Client: The target is an HNH endonuclease 5 domain-containing protein from Planctomycetaceae.

Target sequence: MARKNRNAMPDWFVQQDRSPPACVLCRHEYDRAKLTKHHLVPKSRGGTETVLLCRPCHKTVHATFTEKELERDYDTVEALRNAEALHGWISWIRKRKPGKRIRVR

Starting nanobody: EVQLVESGGGLVQPGGSLRLSCAASGFTFSYSFFSWVRQAPGKGLEWIGRIENSIIILYNPSLKSLVTISRDNSKNTLYLQMNSLRAEDTATYYCARTKVLINPYSYYMDIWGQGTTVTVSS

Modelled complex:
């Protein structure tokens, strides 16, 4: 692991700790009760690190990728946010009001 | 080997423009976030901005009118365009790969380039 915290950025970087919880993918803010834990590496493959996703984004991630793909290619927030297969979903969901029920196919 | 290399620094006159490049190798560029950071002589680090992709780009509000960050995924290259340069923009400019920390959600830079120096002087 690199010496990450020594290179921590100025005040606007730290300000994220004061925000309400948000979905890591669509970035809408939610009450914590409306967010679900997503294992970056699937639990079935030994993953323990989790991030918070709203239910529609969480369902979409698992509808889009196999557990093997998640483990291999999408095991970071950066990779998920930049996944080409999710680009249309992310663009669409970011335009919606948070907390509205949204059907995920 | 994971590497970032800045280029394009040099001497420029006040009011001039300059484009810096940051060439990346050894990792999947298109998945990654990047930041530009500068350090004026005798001063601390100043964050210029972060680019997550071609749509989501965040800037230091005090520099937003002076800089544009862009990327070309086909060339694994990050860019910083600077315009209307003044003496106070004299600094070493770094690119850095930016990662997301989990719990609490925050950002840090795990890979840094060696920097390129920009001097704005008559």
């Amino acid at each position: 692991m690199a010496r990450k915290n020594r290179n921590a950025m100025p005040d606007w970087f730290v300000q994220q700790d004061r925000s309400p919880p948000a979905c890591v993918l669509c970035r809408h803010e939610y009450d914590r009760a409306k967010l679900t834990k997503h294992h970056l590496v699937p639990k079935s493959r030994g993953g323990t690190e989790t991030v918070l996703l709203c239910r529609p984004c969480h369902k979409t991630v698992h509808a889009t990728f196999t557990e093997k793909e998640l483990e291999r290619d999408y095991d970071t927030v950066e990779a998920l946010r930049n996944a080409e297969a999710l680009h249309g979903w992310i663009s669409w969901i970011r335009k919606r009001k948070p907390g509205k029920r949204i059907r995920v196919r | 080997e994971v590497q970032l290399v800045e280029s394009g620094g040099g001497l420029v006159q006040p009011g001039g423009s300059l484009r810096l490049s940051c060439a990346a190798s050894g990792f999947t560029f298109s998945y990654s976030f990047f930041s530009w950071v500068r350090q004026a002589p005798g001063k601390g680090l100043e964050w210029i901005g972060r680019i997550e992709n071609s749509i989501i780009i965040l800037y230091n509000p005090s520099l937003k009118s002076l800089v544009t960050i862009s990327r070309d995924n086909s060339k694994n290259t990050l860019y910083l365009q600077m315009n209307s340069l003044r003496a106070e923009d004299t600094a070493t400019y770094y690119c850095a790969r930016t990662k997301v920390l989990i719990n609490p959600y925050s950002y840090y830079m795990d890979i840094w380039g060696q920097g390129t120096t920009v001097t704005v002087s008559s």

All structures and binding outcomes here are predicted rather than measured. How does mutating binder Glu52 to Lys and Ile56 to Asp fare?

Consultant: Predicted affinity decreases sharply. In CDR2, Glu52 forms salt bridges with target Arg27 and Arg81, while Ile56 only grazes the target. The variant has no reliable placement. Lysine facing arginines is a likely cause, though the two mutations aren't separated.

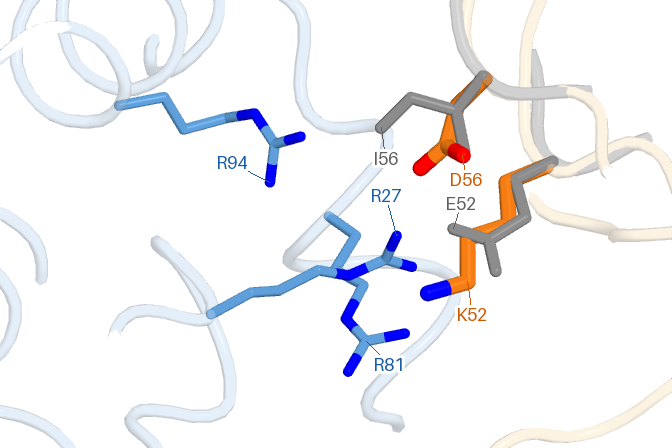
Glu52 to Lys and Ile56 to Asp overlaid on the earlier pose, with old side chains gray, new ones orange, and target Arg27, Arg81 and Arg94 blue. Throughout, dashed lines are the polar contacts of just the one model drawn; only those that persist from model to model count as bonds in the text.

Client: What about Phe33 to Tyr, in CDR1?

Consultant: Predicted affinity is essentially unchanged. Phenylalanine rests against target Glu78 and Arg81. Tyrosine keeps the Glu78 contact and hydrogen-bonds to target Arg27 and Arg81 for no net gain, so the starting design remains the incumbent.

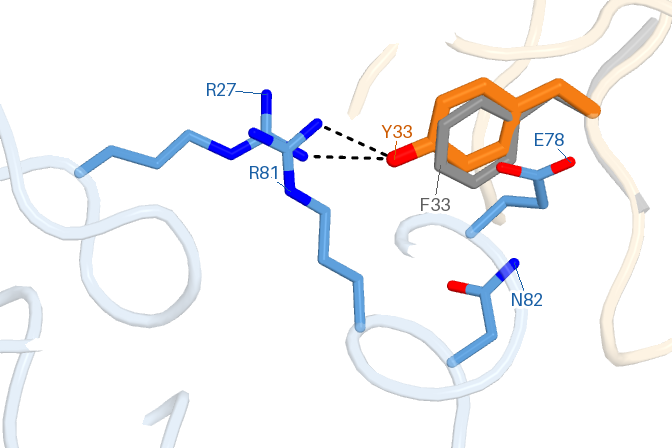
Phe33 to Tyr, with target Arg27, Glu78 and Arg81.

Client: And Lys99 to Asn with Asn103 to Glu, in CDR3?

Consultant: The pair is computed to be unfavorable. Lys99 makes a salt bridge with target Glu78, whereas Asn103 has no lasting contact. The variant's pose is uncertain, and losing that charge pair may contribute.

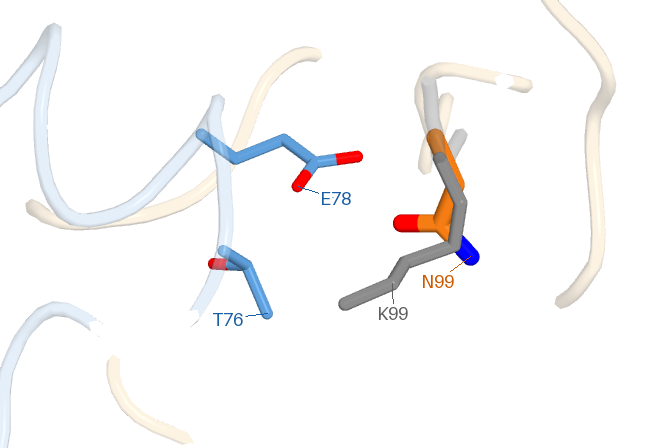
Lys99 to Asn, with target Thr76 and Glu78.

Client: Suppose Tyr31 to Glu accompanies Phe33 to Tyr?

Consultant: Predicted affinity decreases greatly, and no dependable pose emerges. Tyr31, in CDR1, lies against target Ala79. Since Tyr33 alone is neutral in this background, suspicion falls on Glu31, perhaps because it brings negative charge near target Glu78.

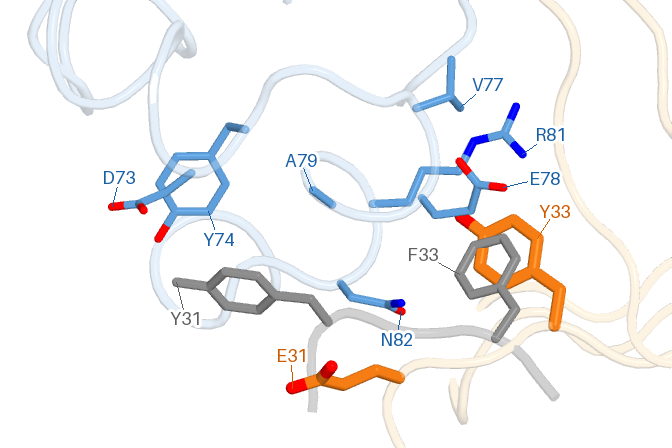
Tyr31 to Glu and Phe33 to Tyr, with target Glu78, Ala79 and Arg81.

Client: What does Tyr107 to Lys do?

Consultant: It is computed to be strongly unfavorable. This CDR3 tyrosine leans on target Phe13, an aromatic contact that a flexible, charged lysine probably cannot replace. The variant cannot be placed with confidence.

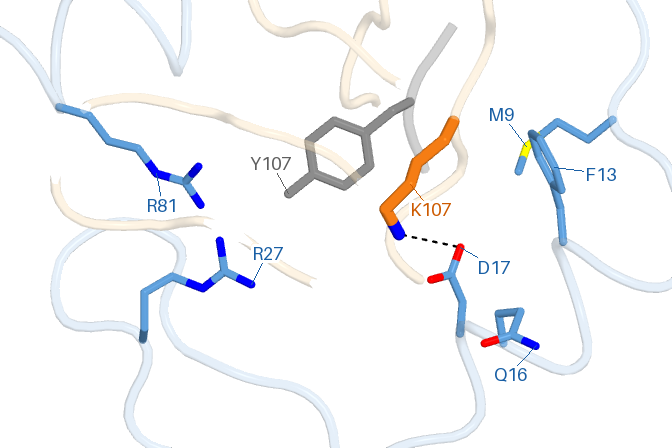
Tyr107 to Lys, with target Phe13, Arg27 and Arg81.

Client: How about Tyr31 to Thr?

Consultant: Predicted affinity holds about level. Threonine keeps the backbone hydrogen bond to target Asn82 and sits against that residue instead of Ala79, so the ring appears dispensable.

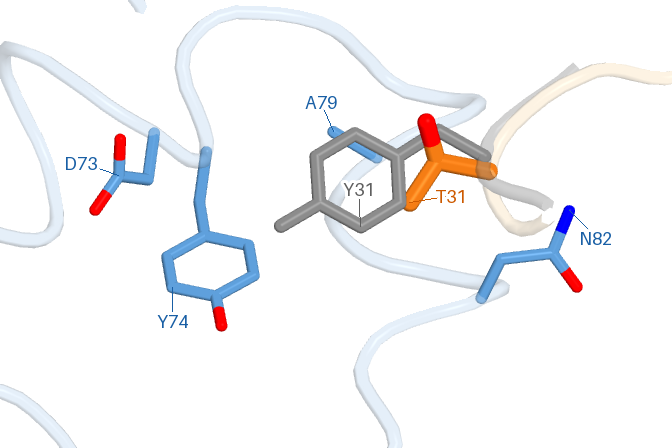
Tyr31 to Thr, with target Ala79 and Asn82.

Client: And Glu52 to Trp with Thr98 to Lys?

Consultant: Together they are computed to be very unfavorable, leaving no trustworthy pose. Thr98, in CDR3, only brushes target Glu78. Bulky, neutral tryptophan cannot reproduce Glu52's salt bridges, which is the likelier explanation, though Lys98 may contribute.

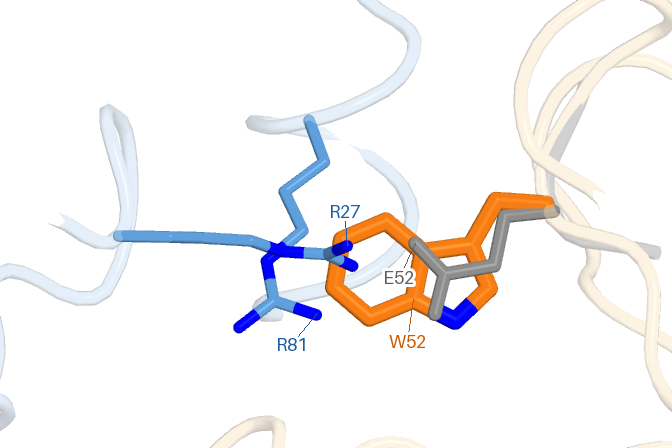
Glu52 to Trp overlaid on the earlier pose, with target Arg27 and Arg81.

Client: What about Tyr31 to Ile?

Consultant: Predicted affinity increases, and this variant becomes the incumbent. Isoleucine touches both target Ala79 and Asn82 and keeps the backbone bond. Its compact, branched shape may fit better, but the pose also shifts, bringing framework Leu45 against target Trp12, so the gain may not be local.

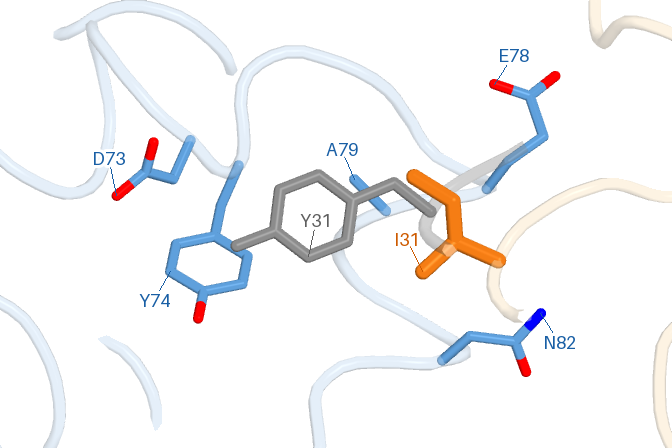
Tyr31 to Ile, with target Ala79 and Asn82.

Client: How does Asn53 to His compare with that?

Consultant: Predicted affinity decreases steeply. Asn53, in CDR2, hydrogen-bonds to target Asn82. With histidine no convincing pose appears, possibly because the ring is too large there.

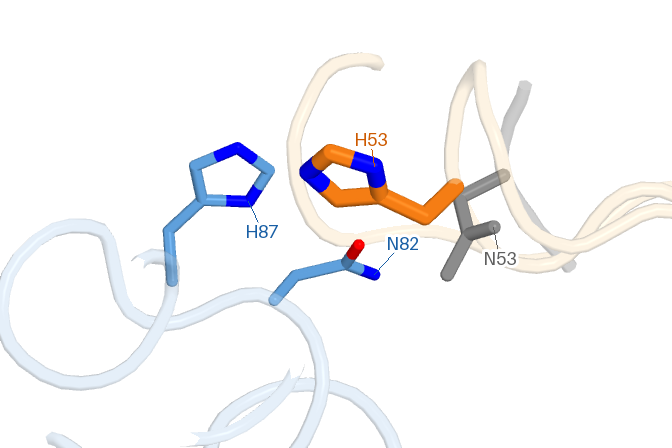
Asn53 to His, with target Asn82 and His87.

Client: And Ile56 to Phe?

Consultant: This is computed to be favorable and joins Ile31 in the incumbent. Isoleucine hardly reaches target Arg27 and Arg94, whereas phenylalanine lies against both and Ile90. Binder Ile55 also gains contact with target His87, Ile90 and Ser91. The ring plausibly fills space along the arginines' hydrocarbon stems.

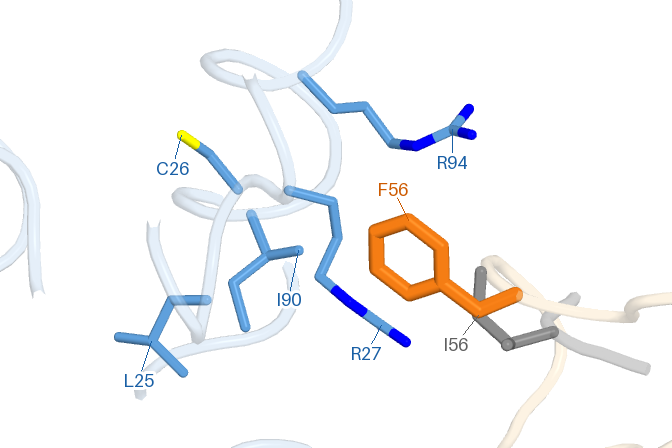
Ile56 to Phe, with target Arg27, Ile90 and Arg94.

Client: What happens with Phe33 to Glu and Ile111 to Phe?

Consultant: There is a large decrease in predicted affinity. Glu33 gains a salt bridge to target Arg81, and CDR3 position 111, previously without a steady partner, just skims target Arg6. However, the pose shifts, and binder Ile31 and Asn53 lose their hydrogen bonds to target Asn82. Losing the Phe33 ring may matter most, but neither mutation is isolated.

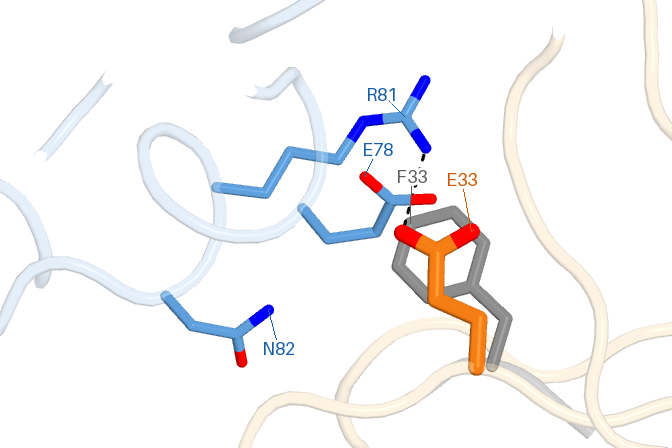
Phe33 to Glu, with target Glu78, Arg81 and Asn82.

Client: What does Phe33 to Tyr do in the current incumbent?

Consultant: Here it is computed to be strongly unfavorable. Tyrosine still meets target Glu78 and hydrogen-bonds to Arg81, but the pose moves and binder Phe56 loses target Ile90 and Arg94. A hydroxyl tolerated earlier seems to conflict with the newer packing.

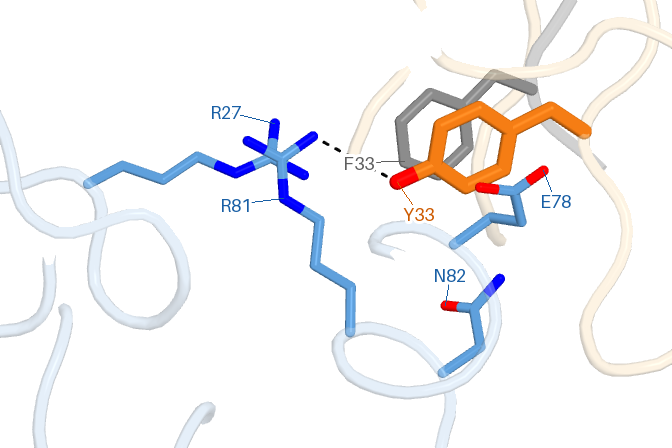
Phe33 to Tyr, with target Arg27, Glu78 and Arg81.

Client: And Ile102 to Met, in CDR3?

Consultant: It is computed to be neutral, so Ile102 stays. Both side chains touch target Val51, and methionine trades target Leu40 for Glu49, apparently an even exchange.

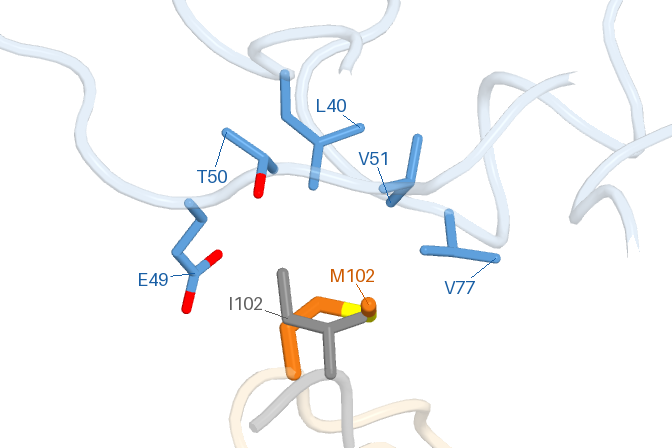
Ile102 to Met, with target Leu40, Glu49 and Val51.

Client: How does Phe33 to His fare?

Consultant: Predicted affinity decreases sharply, and the pose becomes uncertain. Smaller and more polar, histidine probably cannot match phenylalanine's fit against target Glu78 and Arg81.

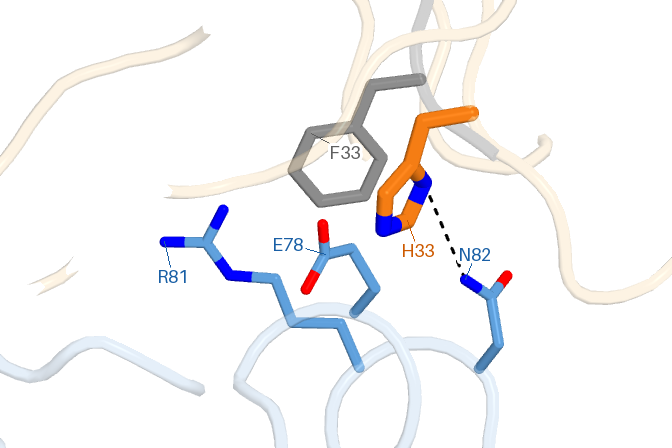
Phe33 to His, with target Glu78, Arg81 and Asn82.

Client: What about Ile31 to Gln?

Consultant: Predicted affinity scarcely moves, and Ile31 is retained. Glutamine touches target Ala79 in place of isoleucine's contacts with Asn82, suggesting that this position need not be hydrophobic.

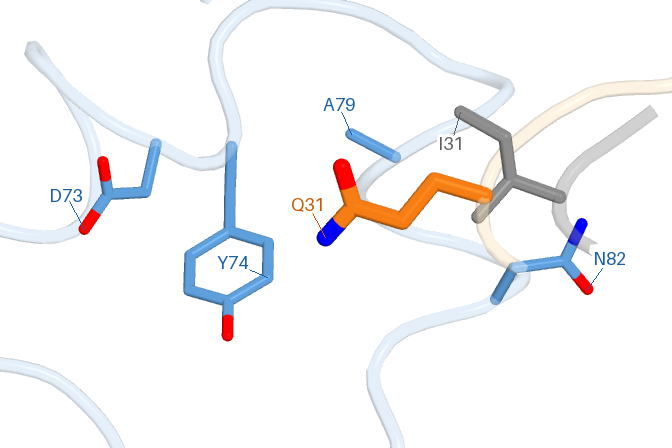
Ile31 to Gln, with target Ala79 and Asn82.

Client: And Leu58 to Asp with Val100 to Phe?

Consultant: Predicted affinity increases, and both enter the incumbent. In CDR2, Leu58 has no stable contact, whereas Asp58 forms a salt bridge with target Arg27. In CDR3, Phe100 keeps valine's contact with target Val77 and backbone bond to Glu78, and reaches Val24. The pose shifts, with binder Ile31 and Asn53 losing their bonds to target Asn82. Charge pairing and extra hydrophobic contact could both help.

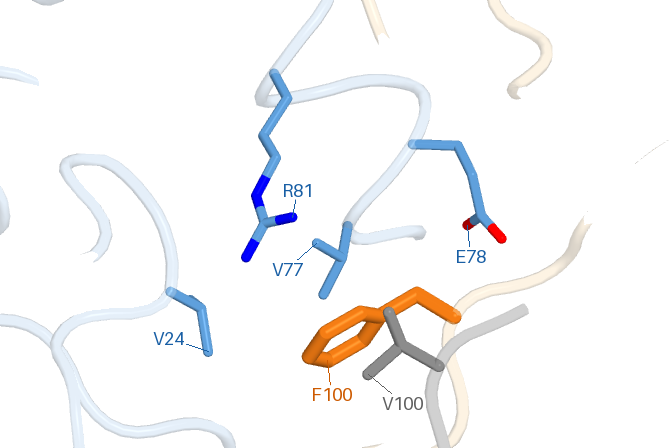
Val100 to Phe, with target Val24, Val77 and Glu78.

Client: What of Phe100 to Asp with Tyr105 to Gly?

Consultant: That combination is computed to be highly unfavorable, with no reliable pose. Both CDR3 rings touch target Val24, and Tyr105 hydrogen-bonds to the backbone of target Leu52. Removing them presumably uncovers a hydrophobic patch, though each mutation's share is unknown.

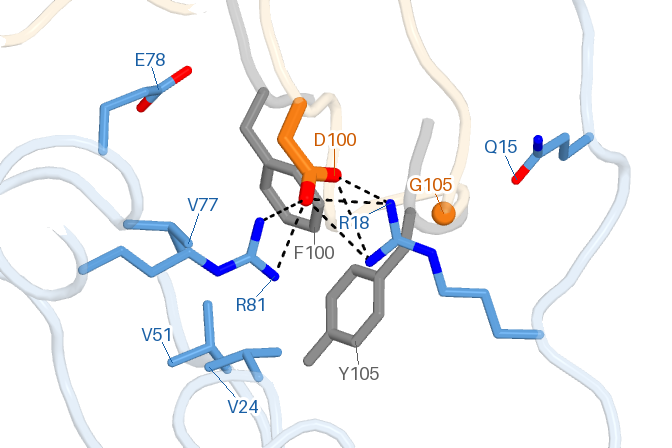
Phe100 to Asp and Tyr105 to Gly, with target Val24, Val77 and Glu78.

Client: And Phe100 to Ile alone?

Consultant: Predicted affinity decreases. Isoleucine keeps target Val77 and the backbone bond to Glu78 but misses Val24. The pose shifts, and binder Tyr105 loses its bond to target Leu52. The ring's longer reach seems to matter.

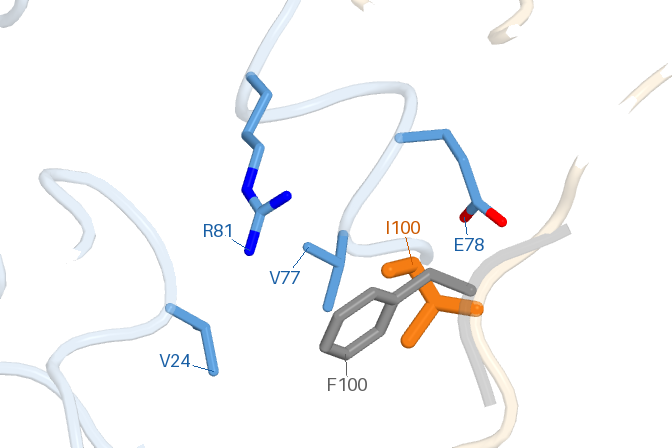
Phe100 to Ile, with target Val24, Val77 and Glu78.

Client: How about Ser30 to Tyr, in CDR1?

Consultant: Predicted affinity stays about the same, and the incumbent stands. Either residue only grazes target Asn82, so the added ring seems to find little to hold.

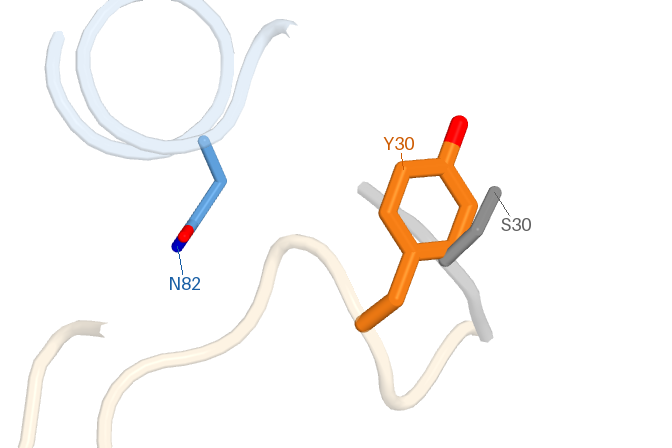
Ser30 to Tyr, with target Asn82.

Client: Which design ranks highest overall?

Consultant: The one carrying Tyr31 to Ile, Ile56 to Phe, Leu58 to Asp and Val100 to Phe. Its predicted affinity is far above the starting design's, and its interface is modelled with confidence.

Its sequence: EVQLVESGGGLVQPGGSLRLSCAASGFTFSISFFSWVRQAPGKGLEWIGRIENSIFIDYNPSLKSLVTISRDNSKNTLYLQMNSLRAEDTATYYCARTKFLINPYSYYMDIWGQGTTVTVSS

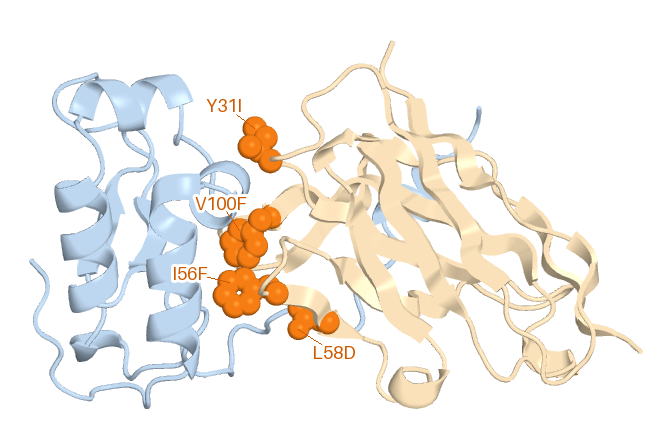
The final complex, with the target pale blue, the binder pale orange, and side chains that differ from the start as orange spheres.

Client: What does this target want from a binder?

Consultant: The predictions favor acidic side chains facing its arginines: binder Glu52 pairs with target Arg27 and Arg81, and binder Asp58 with Arg27, although both are judged only through double mutations. They also favor phenylalanine at binder position 33, against target Glu78 and Arg81; at 56, against target Arg27, Ile90 and Arg94; and at 100, against target Val24 and Val77. Binder Asn53 and Tyr107 are best kept, and probably Lys99 and Tyr105. Positions 30, 31 and 102 are more forgiving, with isoleucine preferred over tyrosine at 31.

The predictions disfavor histidine at 53, lysine at 107 and, less certainly, lysine or tryptophan at 52 and acids at 31 or 100. Once Phe56 is present, they also disfavor polar replacements for Phe33, even those offering a new hydrogen bond or salt bridge.